Swaps in a nanobody against a DSBA-like protein

The target is a DSBA-like thioredoxin domain-containing protein from Candidatus Marsarchaeota group 2.

Target sequence: MVIQPMARVSLPSVVVVHYVDPVCPWGLGVERVVDELKGIYRDRLGVEYRVCVAVDDIDQWMQRYGFDSKSIVDFHKKISSLMGVSFDPEFIFKIGLNTSRPACRALKAAQRQDELKASKYFRRMLKAFLIDVRPYNQDNIFAIAREAGLDDQKLSRDVNSKSVEEELNKDMEEREKIGASFQDIVISTAEGRSERVSGIFQVDSIVEIIDRLLPGLHKYTQGARLGVGQ

Starting nanobody, numbered sequentially along the chain: QVKLQQSGGGLVQPGGSLRLSCAASESISGVYIMGWYRQAPGNQRELVATITSGGTTDYADSVKGRFTISRDNAKNTVYLQMNNLEPGDTAVYYCNLEMFKDYPPPDDYWGQGTQVTVSS

Structure prediction before any mutation:
């Protein structure tokens, strides 16, 4: 019998929290920056996701904000330009979006299985619905989970559970309390200092903020020659 | 409420230059688009130039190569440098700010307007 020793994992020096919905376009731009940050900070950066429903009822959402077919397409084109990321500005209609809640529940349930696979699942849903315009339905939500390496049978058992509902509600309450938006990240240190950063899609600007919170963190990682025998 | 205070403008001969300024009453953070629109009497406002919070610029075809939009973040101010002015550039120029909060439509702010007149 071979016992694999548990590797001792250092706690990250800085944690980035992103408030996400699998069909919200802001996620495309924020996730690109998060990927760049992971490249710079590696294991010194933790990334956490809070799952929040962006569109609980498409008809009520459009009516509340005065959207019609043309104005929502124009709005999506502006978002695409602001992020520097392309997606189908008509995706809402092409995929048949009625509510993002099922995808949000599935993502929340996926986090119970494996956080890294759940983050992959989130990104795959963004691509599938916003770029590839795959139909938005429960079969495809679970198929994308399987493509991300998740157990889709366990997912289907969990998505409607009361505990997933409570965890989703907790995430939404947290977002509301701090006033975070879908284009935000919250940068936190172990000492409890934090800063909410809105709509910065250039990684160098975020590196400057992290340097203010933890002076020299990226320089320690980059300037200390990675790969010195450890 | 953000207020946009415009300055610059005036009367200029064809081929001349003007610089318009638009100062926000407070620091602007987050995701936004600032820009300039113009309106001649009896016409709808038309887009002239925009600059995003990320620094990306865009121009109407009629002004490309002649107008330059720029931003000074320390002063919360956007500028429109207008060169080689033509009589067709005569209009009231309006500064605009769209602040994108979350997924709903942006908050929309307008300056008071600045007259630009290019004498024929």
């Amino acid at each position: 019998m071979v016992i694999q020793p548990m590797a001792r994992v250092s706690l990250p020096s800085v944690v980035v929290v992103h408030y996400v919905d699998p069909v919200c376009p802001w996620g495309l731009g924020v996730e690109r920056v998060v990927d760049e940050l992971k490249g710079i900070y590696r294991d010194r950066l933790g990334v956490e996701y809070r799952v929040c429903v962006a569109v609980d009822d498409i008809d009520q959402w459009m009516q509340r904000y005065g959207f019609d077919s043309k104005s929502i397409v124009d709005f999506h084109k502006k978002i695409s330009s602001l992020m520097g990321v392309s997606f189908d500005p008509e995706f809402i209609f092409k995929i048949g979006l009625n509510t993002s809640r099922p995808a949000c529940r599935a993502l929340k349930a996926a986090q119970r299985q494996d956080e890294l696979k759940a983050s992959k699942y989130f990104r795959r849903m963004l691509k599938a619905f916003l770029i590839d315009v795959r139909p938005y339905n429960q079969d495809n939500i679970f198929a994308i989970a399987r493509e991300a390496g998740l157990d889709d049978q366990k997912l289907s058992r969990d998505v409607n559970s009361k505990s997933v509902e409570e965890e989703l509600n907790k995430d939404m309450e947290e977002r509301e309390k701090i006033g975070a938006s879908f284009q935000d990240i919250v940068i936190s240190t172990a000492e409890g200092r934090s800063e909410r950063v809105s709509g910065i899609f250039q990684v160098d600007s975020i590196v400057e903020i992290i340097d203010r919170l933890l002076p020299g963190l990226h320089k320690y990682t980059q300037g200390a020659r990675l790969g010195v025998g450890q | 409420q953000v207020k946009l205070q415009q300055s610059g403008g005036g009367l200029v001969q064809p081929g001349g230059s003007l610089r318009l300024s638009c100062a926000a009453s407070e620091s602007i953070s987050g995701v936004y688009i600032m820009g300039w629109y113009r309106q001649a009497p009896g016409n709808q406002r038309e887009l002239v130039a925009t600059i995003t919070s990320g620094g990306t610029t865009d121009y109407a075809d009629s002004v490309k190569g002649r107008f330059t939009i720029s931003r000074d973040n320390a002063k919360n101010t956007v500028y429109l440098q207008m060169n080689n002015l033509e009589p067709g550039d005569t209009a009231v120029y309006y500064c605009n700010l769209e602040m994108f909060k979350d997924y709903p439509p942006p908050d929309d702010y307008w300056g008071q307007g600045t007259q630009v007149t290019v004498s024929s």

All structures and binding outcomes here are computed predictions, not measurements.

What happens when the binder's CDR3 loop takes the swap aspartate 102 to valine?

Prediction: Computed binding goes down sharply, and the starting design remains the parent sequence. Asp102 forms a salt bridge with the target's Arg175, rests against Ser181 and Phe182, and hydrogen bonds with Trp26 and Phe182. The mutant cannot be placed reliably, but valine's lack of a charge to pair with Arg175 is a plausible cause.

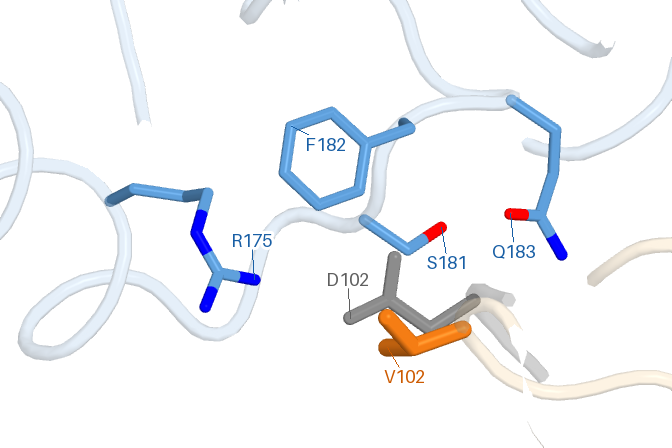
Aspartate 102 to valine, with the old side chain gray, the new one orange, and target residues Arg175, Ser181, Phe182 and Gln183 blue. Throughout, dashed lines are the polar contacts of just the one model drawn; a bond that most other predictions lack is treated as absent in the text.

How does the binder fare with valine 31 to threonine in CDR1 and proline 105 to isoleucine in CDR3?

Prediction: It is a far poorer predicted binder, so neither swap is kept. Val31 lies against the target's Trp26, Leu82, Gln183 and Gly199, and the binder's Pro105 against Tyr65 and Phe67. Threonine adds polarity and isoleucine removes a backbone constraint. Either could matter, and there is no dependable structure to consult.

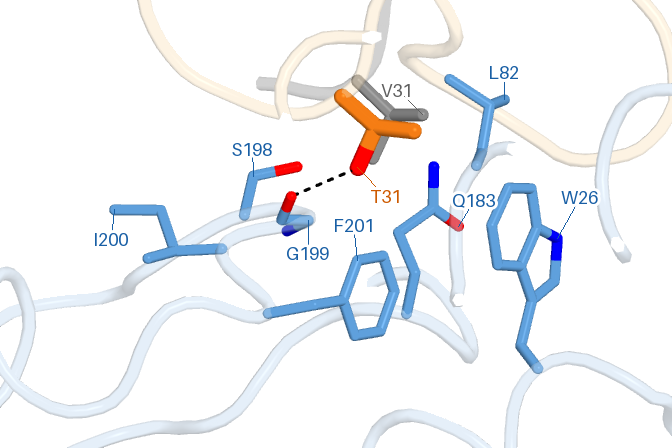
Valine 31 to threonine, with target residues including Trp26, Leu82, Gln183 and Gly199.

What does proline 104 to glycine do in CDR3?

Prediction: The swap is predicted to boost binding greatly, and this mutant becomes the parent sequence. Pro104 sits against the target's Tyr65, whereas glycine only grazes Tyr65, Phe67 and Phe75. The binder's Tyr103 gains a backbone hydrogen bond to target Trp61, while its Pro106 leaves target Phe75. Removing the rigid ring may let the loop settle more comfortably, outweighing the lost packing.

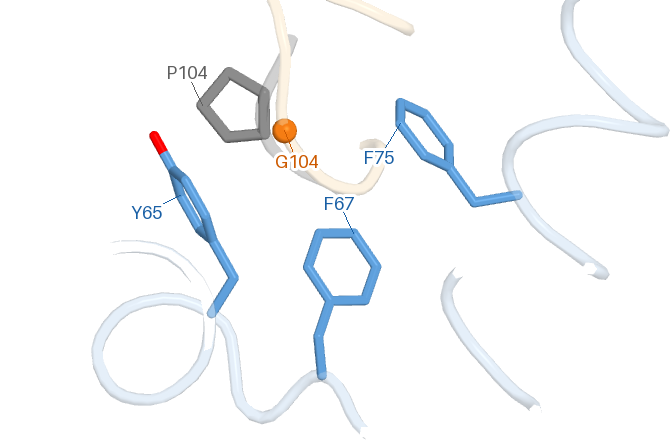
Proline 104 to glycine, beside the target's Tyr65, Phe67 and Phe75.

With Gly104 in place, what comes of phenylalanine 100 to leucine in CDR3?

Prediction: Predicted affinity is much lower, and Phe100 stays. Its ring nestles among the target's Trp26, Phe75, Lys78, Ile79 and Leu82, while its backbone hydrogen bonds to Gln183. No convincing bound arrangement emerges with leucine. Since leucine is also hydrophobic, the size and flat shape of the ring probably matter.

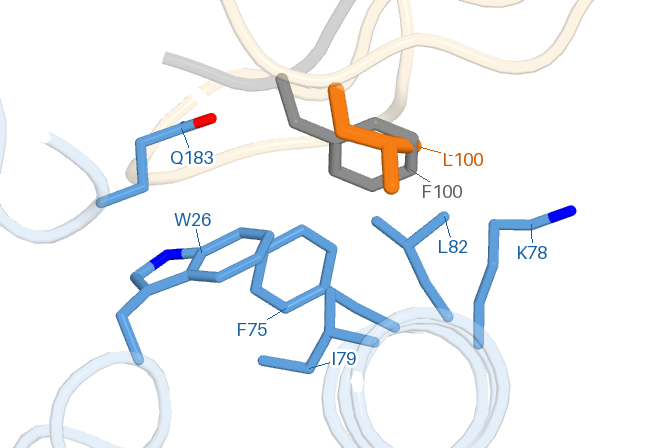
Phenylalanine 100 to leucine, among the target's Trp26, Phe75, Lys78, Ile79 and Leu82.

What if tyrosine 32 to histidine in CDR1 accompanies aspartate 102 to tyrosine in CDR3?

Prediction: The pair is predicted to destabilize the complex severely and is dropped. Tyr32 only brushes the target's Leu82, whereas Asp102 supplies hydrogen bonds and the salt bridge to target Arg175. The mutant's placement is uncertain and the swaps are not separated, but the earlier valine result points toward the loss of aspartate.

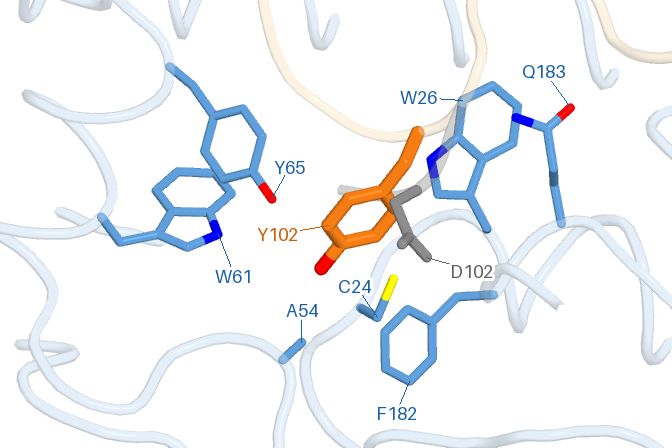
Aspartate 102 to tyrosine, with target residues including Trp26, Trp61, Phe182 and Gln183.

What is the effect of proline 105 to isoleucine alone?

Prediction: Computed binding falls steeply, so Pro105 is retained. It lies against the target's aromatic Tyr65 and Phe67, while the isoleucine mutant finds no trustworthy pose. Proline may both fit those rings and shape CDR3. This swap could account for the earlier double mutant's decline, leaving the effect of the binder's Thr31 unknown.

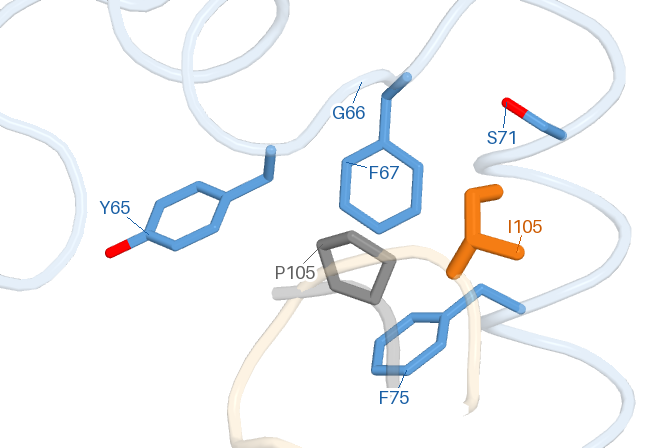
Proline 105 to isoleucine, near the target's Tyr65, Phe67, Ser71 and Phe75.

How does glycine 104 to arginine affect the binder?

Prediction: This mutant is a better predicted binder and becomes the parent sequence. Arg104 packs against the target's Tyr65, which glycine only skimmed, and the binder's Pro106 returns to target Phe75. In CDR1, Val31 loses target Phe201 and Ile33 loses target Lys78. Arginine's long side chain may restore CDR3 packing without bringing back proline's constraint.

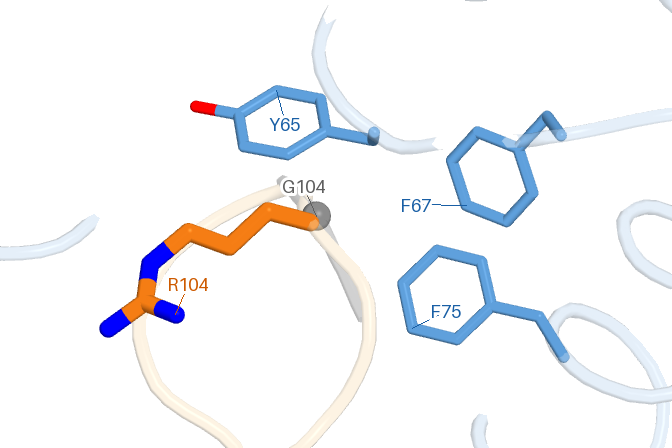
Glycine 104 to arginine, beside the target's Tyr65, Phe67 and Phe75.

What follows from glycine 30 to asparagine in CDR1?

Prediction: Predicted affinity is about the same, and the parent sequence stands. Gly30 grazes the target's Ser198, and asparagine extends that faint contact to Gly199 and Ile200. The binder's Ile33 also regains target Lys78. Position 30 seems to lie at the rim, where asparagine finds little to hold.

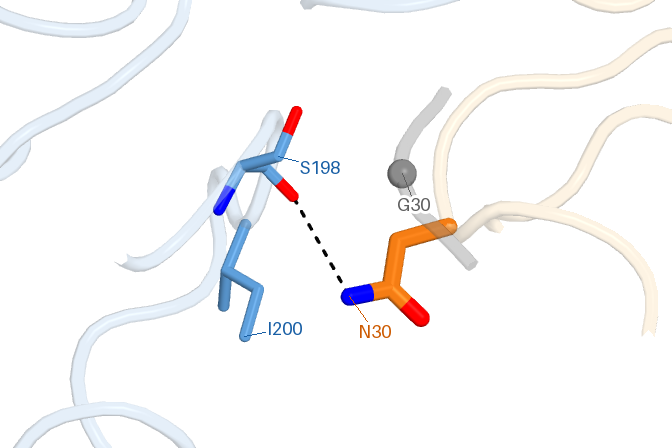
Glycine 30 to asparagine, near the target's Ser198 and Ile200.

What about glycine 30 to tyrosine in CDR1 with tyrosine 103 to histidine in CDR3?

Prediction: Together they are predicted to diminish binding, and neither is kept. Tyr30, like glycine, scarcely reaches the target's Ser198. The binder's Tyr103 sits among target Cys24, Pro25, Val55, Trp61, Phe75, His76 and Ile79, and hydrogen bonds to His76. Histidine keeps only Cys24 and Trp61, including the backbone bond to the latter, and picks up Ala54 and Phe182. The binder's Lys101 gains target Ser181. The smaller ring probably fills the pocket less well, though Tyr30 may contribute.

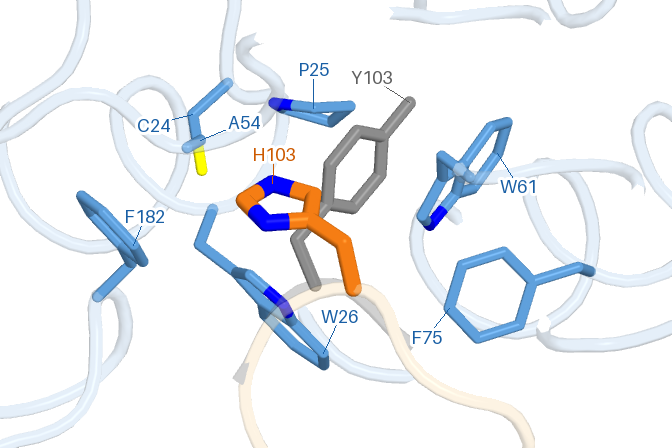
Tyrosine 103 to histidine, with target residues including Cys24, Ala54, Trp61, Phe75 and Phe182.

How does phenylalanine 100 to valine compare with the parent sequence?

Prediction: It is a poorer predicted binder and is set aside. Valine preserves contact with the target's Trp26 and Leu82 and the backbone bond to Gln183, but no longer reaches Phe75 or Lys78. As with leucine, a smaller aliphatic group seems unable to replace the ring. The contacts do not explain why leucine cost more in an earlier parent sequence.

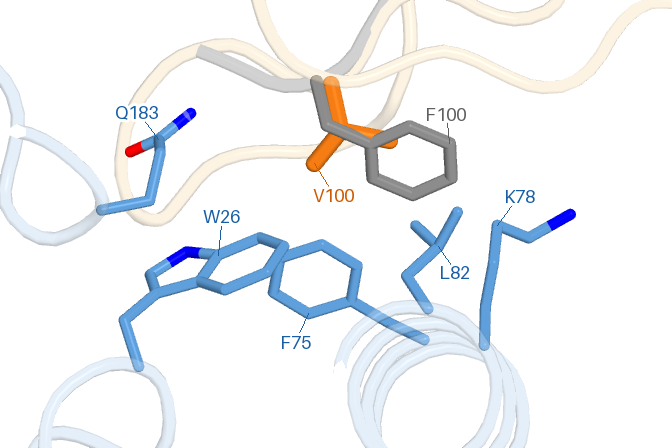
Phenylalanine 100 to valine, among the target's Trp26, Phe75, Lys78, Leu82 and Gln183.

What happens with glutamate 98 to histidine and arginine 104 to lysine, both in CDR3?

Prediction: Computed binding goes down, and both swaps are dropped. Glu98 forms a salt bridge with the target's Lys78, which histidine hardly touches. The binder's Lys104 keeps arginine's positive charge and its packing against target Tyr65. The lost salt bridge is the likelier cause, although neither swap is tested alone.

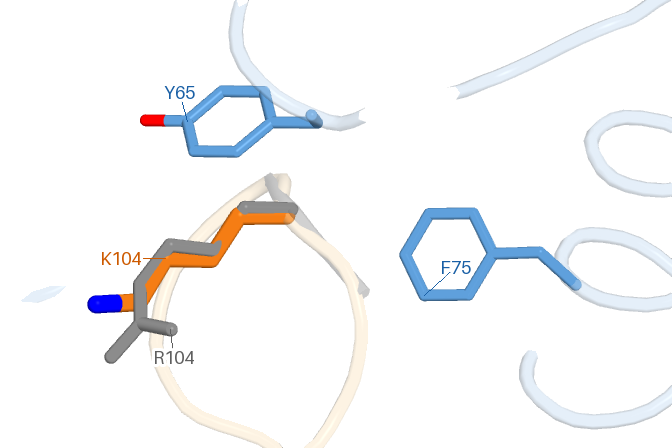
Arginine 104 to lysine, beside the target's Tyr65 and Phe75.

What do tyrosine 32 to phenylalanine in CDR1 and lysine 101 to arginine in CDR3 do together?

Prediction: Computed binding holds roughly level, so the parent sequence stays. Either ring at 32 merely brushes the target's Leu82, and either basic residue at 101 skims its Ser181 and Gln183. The binder's Ile33 regains target Lys78. Similar chemistry at lightly engaged positions plausibly changes little.

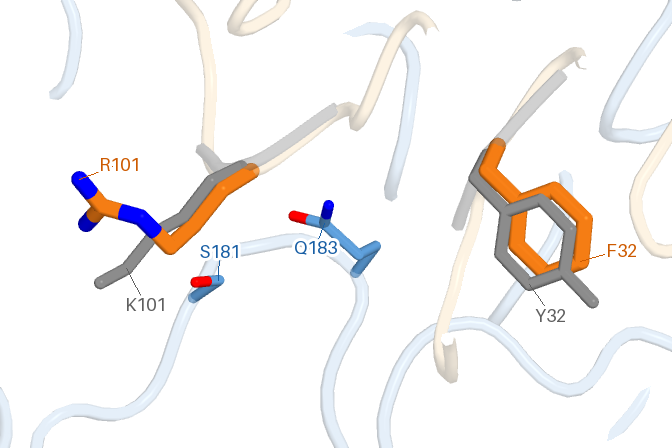
Lysine 101 to arginine and tyrosine 32 to phenylalanine, with the target's Ser181 and Gln183.

What comes of valine 31 to aspartate in CDR1 with glycine 54 to arginine in CDR2?

Prediction: The pair is predicted to stabilize the complex, and both swaps enter the parent sequence. Asp31 trades valine's packing against the target's Trp26, Leu82, Gln183 and Gly199 for a hydrogen bond to Gln183 and contact with Phe201. The binder's Arg54 keeps glycine's backbone bond to target Gln202 and lies along the hydrophobic Leu82, Met83 and Phe201. The binder's Ile33 again meets target Lys78. The gain could come from the new hydrogen bond, the added packing or both.

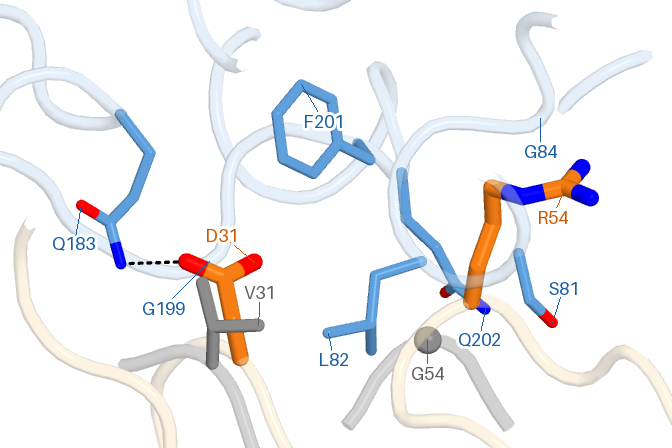
Valine 31 to aspartate and glycine 54 to arginine, with target residues including Leu82, Gln183, Phe201 and Gln202.

How does the binder respond to tyrosine 32 to threonine in CDR1?

Prediction: Predicted affinity is essentially unchanged, and Tyr32 stays. Threonine has the same glancing contact with the target's Leu82, suggesting that the ring is dispensable. The binder's Thr52 and Arg54 gain target Ser81 and Gly84, respectively, without evident benefit.

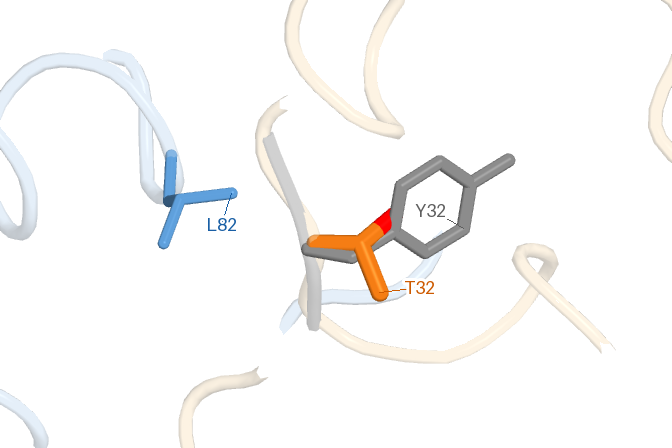
Tyrosine 32 to threonine, near the target's Leu82.

What if isoleucine 33 to glutamine in CDR1 joins proline 106 to tyrosine in CDR3?

Prediction: The swaps are predicted to diminish binding greatly and are discarded. Ile33 rests on the target's Lys78 and Leu82, and the binder's Pro106 on Phe75, but neither replacement holds a steady contact. The binder's Glu98, Asp102 and Tyr103 also lose packing against target Lys78, Phe182 and Cys24, respectively, although its Asp31 and Tyr103 find new neighbors. The disturbance appears to spread across the interface, and either swap could be responsible.

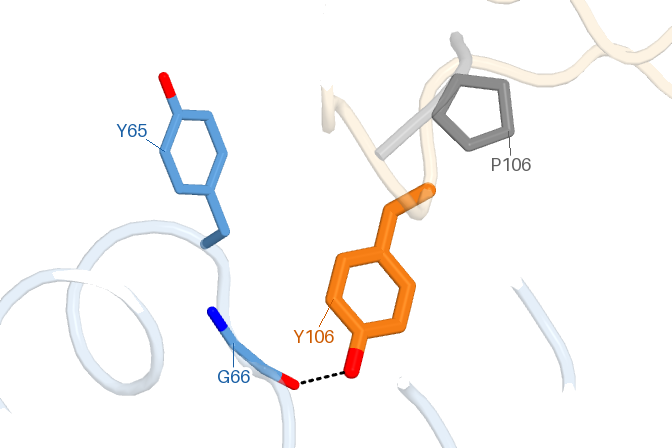
Proline 106 to tyrosine, with the old binder laid onto the new pose, near the target's Tyr65 and Gly66.

What does arginine 54 to histidine do in CDR2?

Prediction: The mutant is a comparable predicted binder, and Arg54 remains. Histidine gives up the target's Met83 and Phe201, packs against Leu82 and Gln202, and keeps the backbone bond to Gln202. Its new hydrogen bonds to the backbone of target Ser81 and Leu82 may offset the lost packing.

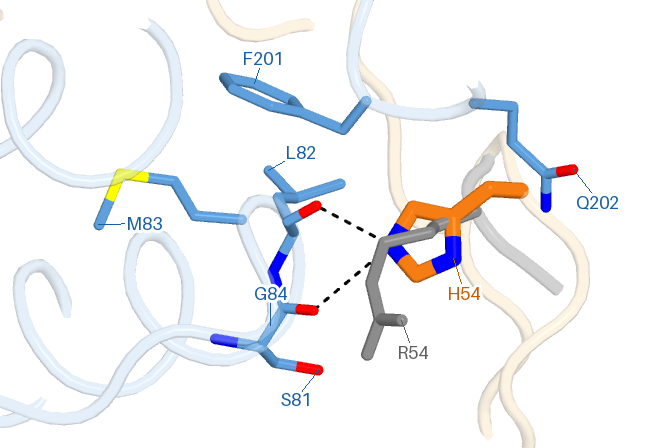
Arginine 54 to histidine, with target residues including Ser81, Leu82, Met83, Phe201 and Gln202.

What is the effect of arginine 54 to leucine?

Prediction: Computed binding hardly moves, and the parent sequence is kept. Leucine lies against the target's Leu82, Phe201 and Gln202 but loses Met83 and the backbone bond to Gln202. The binder's Thr52 also leaves target Leu82. Since arginine, histidine and leucine fare alike, a positive charge seems unnecessary here.

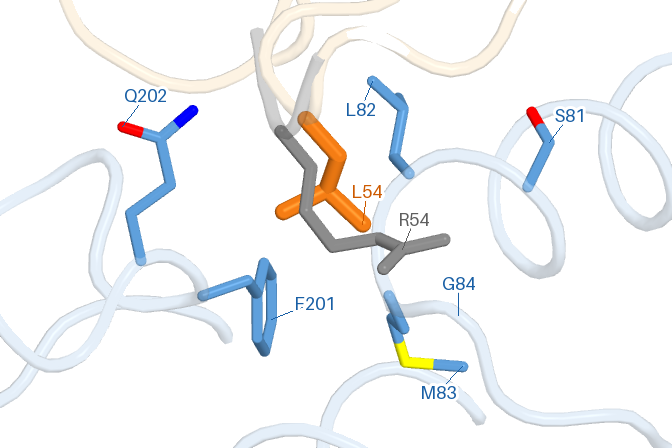
Arginine 54 to leucine, with target residues including Leu82, Met83, Phe201 and Gln202.

Which design comes out best overall?

It carries valine 31 to aspartate, glycine 54 to arginine and proline 104 to arginine, the last reached by way of glycine. Its predicted affinity is far higher than the starting nanobody's, and its interface is modelled with confidence.

Final sequence: QVKLQQSGGGLVQPGGSLRLSCAASESISGDYIMGWYRQAPGNQRELVATITSRGTTDYADSVKGRFTISRDNAKNTVYLQMNNLEPGDTAVYYCNLEMFKDYRPPDDYWGQGTQVTVSS

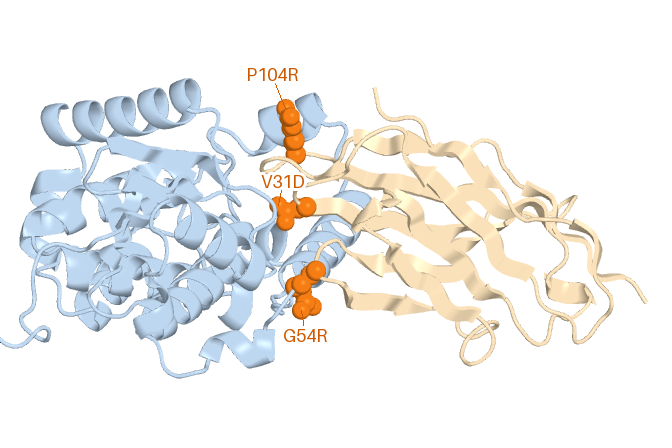
The whole final complex, with the target pale blue, the binder pale orange and the side chains that differ from the start as orange spheres.

What does this target want from a binder?

The predictions favor an interface carried by CDR3, with large aromatic side chains in the target's hydrophobic recesses: Phe100 against Trp26, Phe75 and Leu82, and probably Tyr103 against Trp61 and His76. They favor acidic residues opposite the target's positive charges, with Asp102 facing Arg175 and, less certainly, Glu98 facing Lys78. Neighboring binder prolines need separate judgment, since proline is preferred to isoleucine at 105, while at 104 glycine does far better than proline and arginine better still.

Beyond CDR3, the predictions favor Asp31 combined with a side chain at 54 that covers the target's Leu82, whether arginine, histidine or leucine. The binder tolerates asparagine at 30, phenylalanine or threonine at 32, and arginine at 101. The computed results argue against shrinking its aromatic anchors, removing its salt bridges, giving up Pro105, or replacing Ile33 and Pro106 together with more polar residues.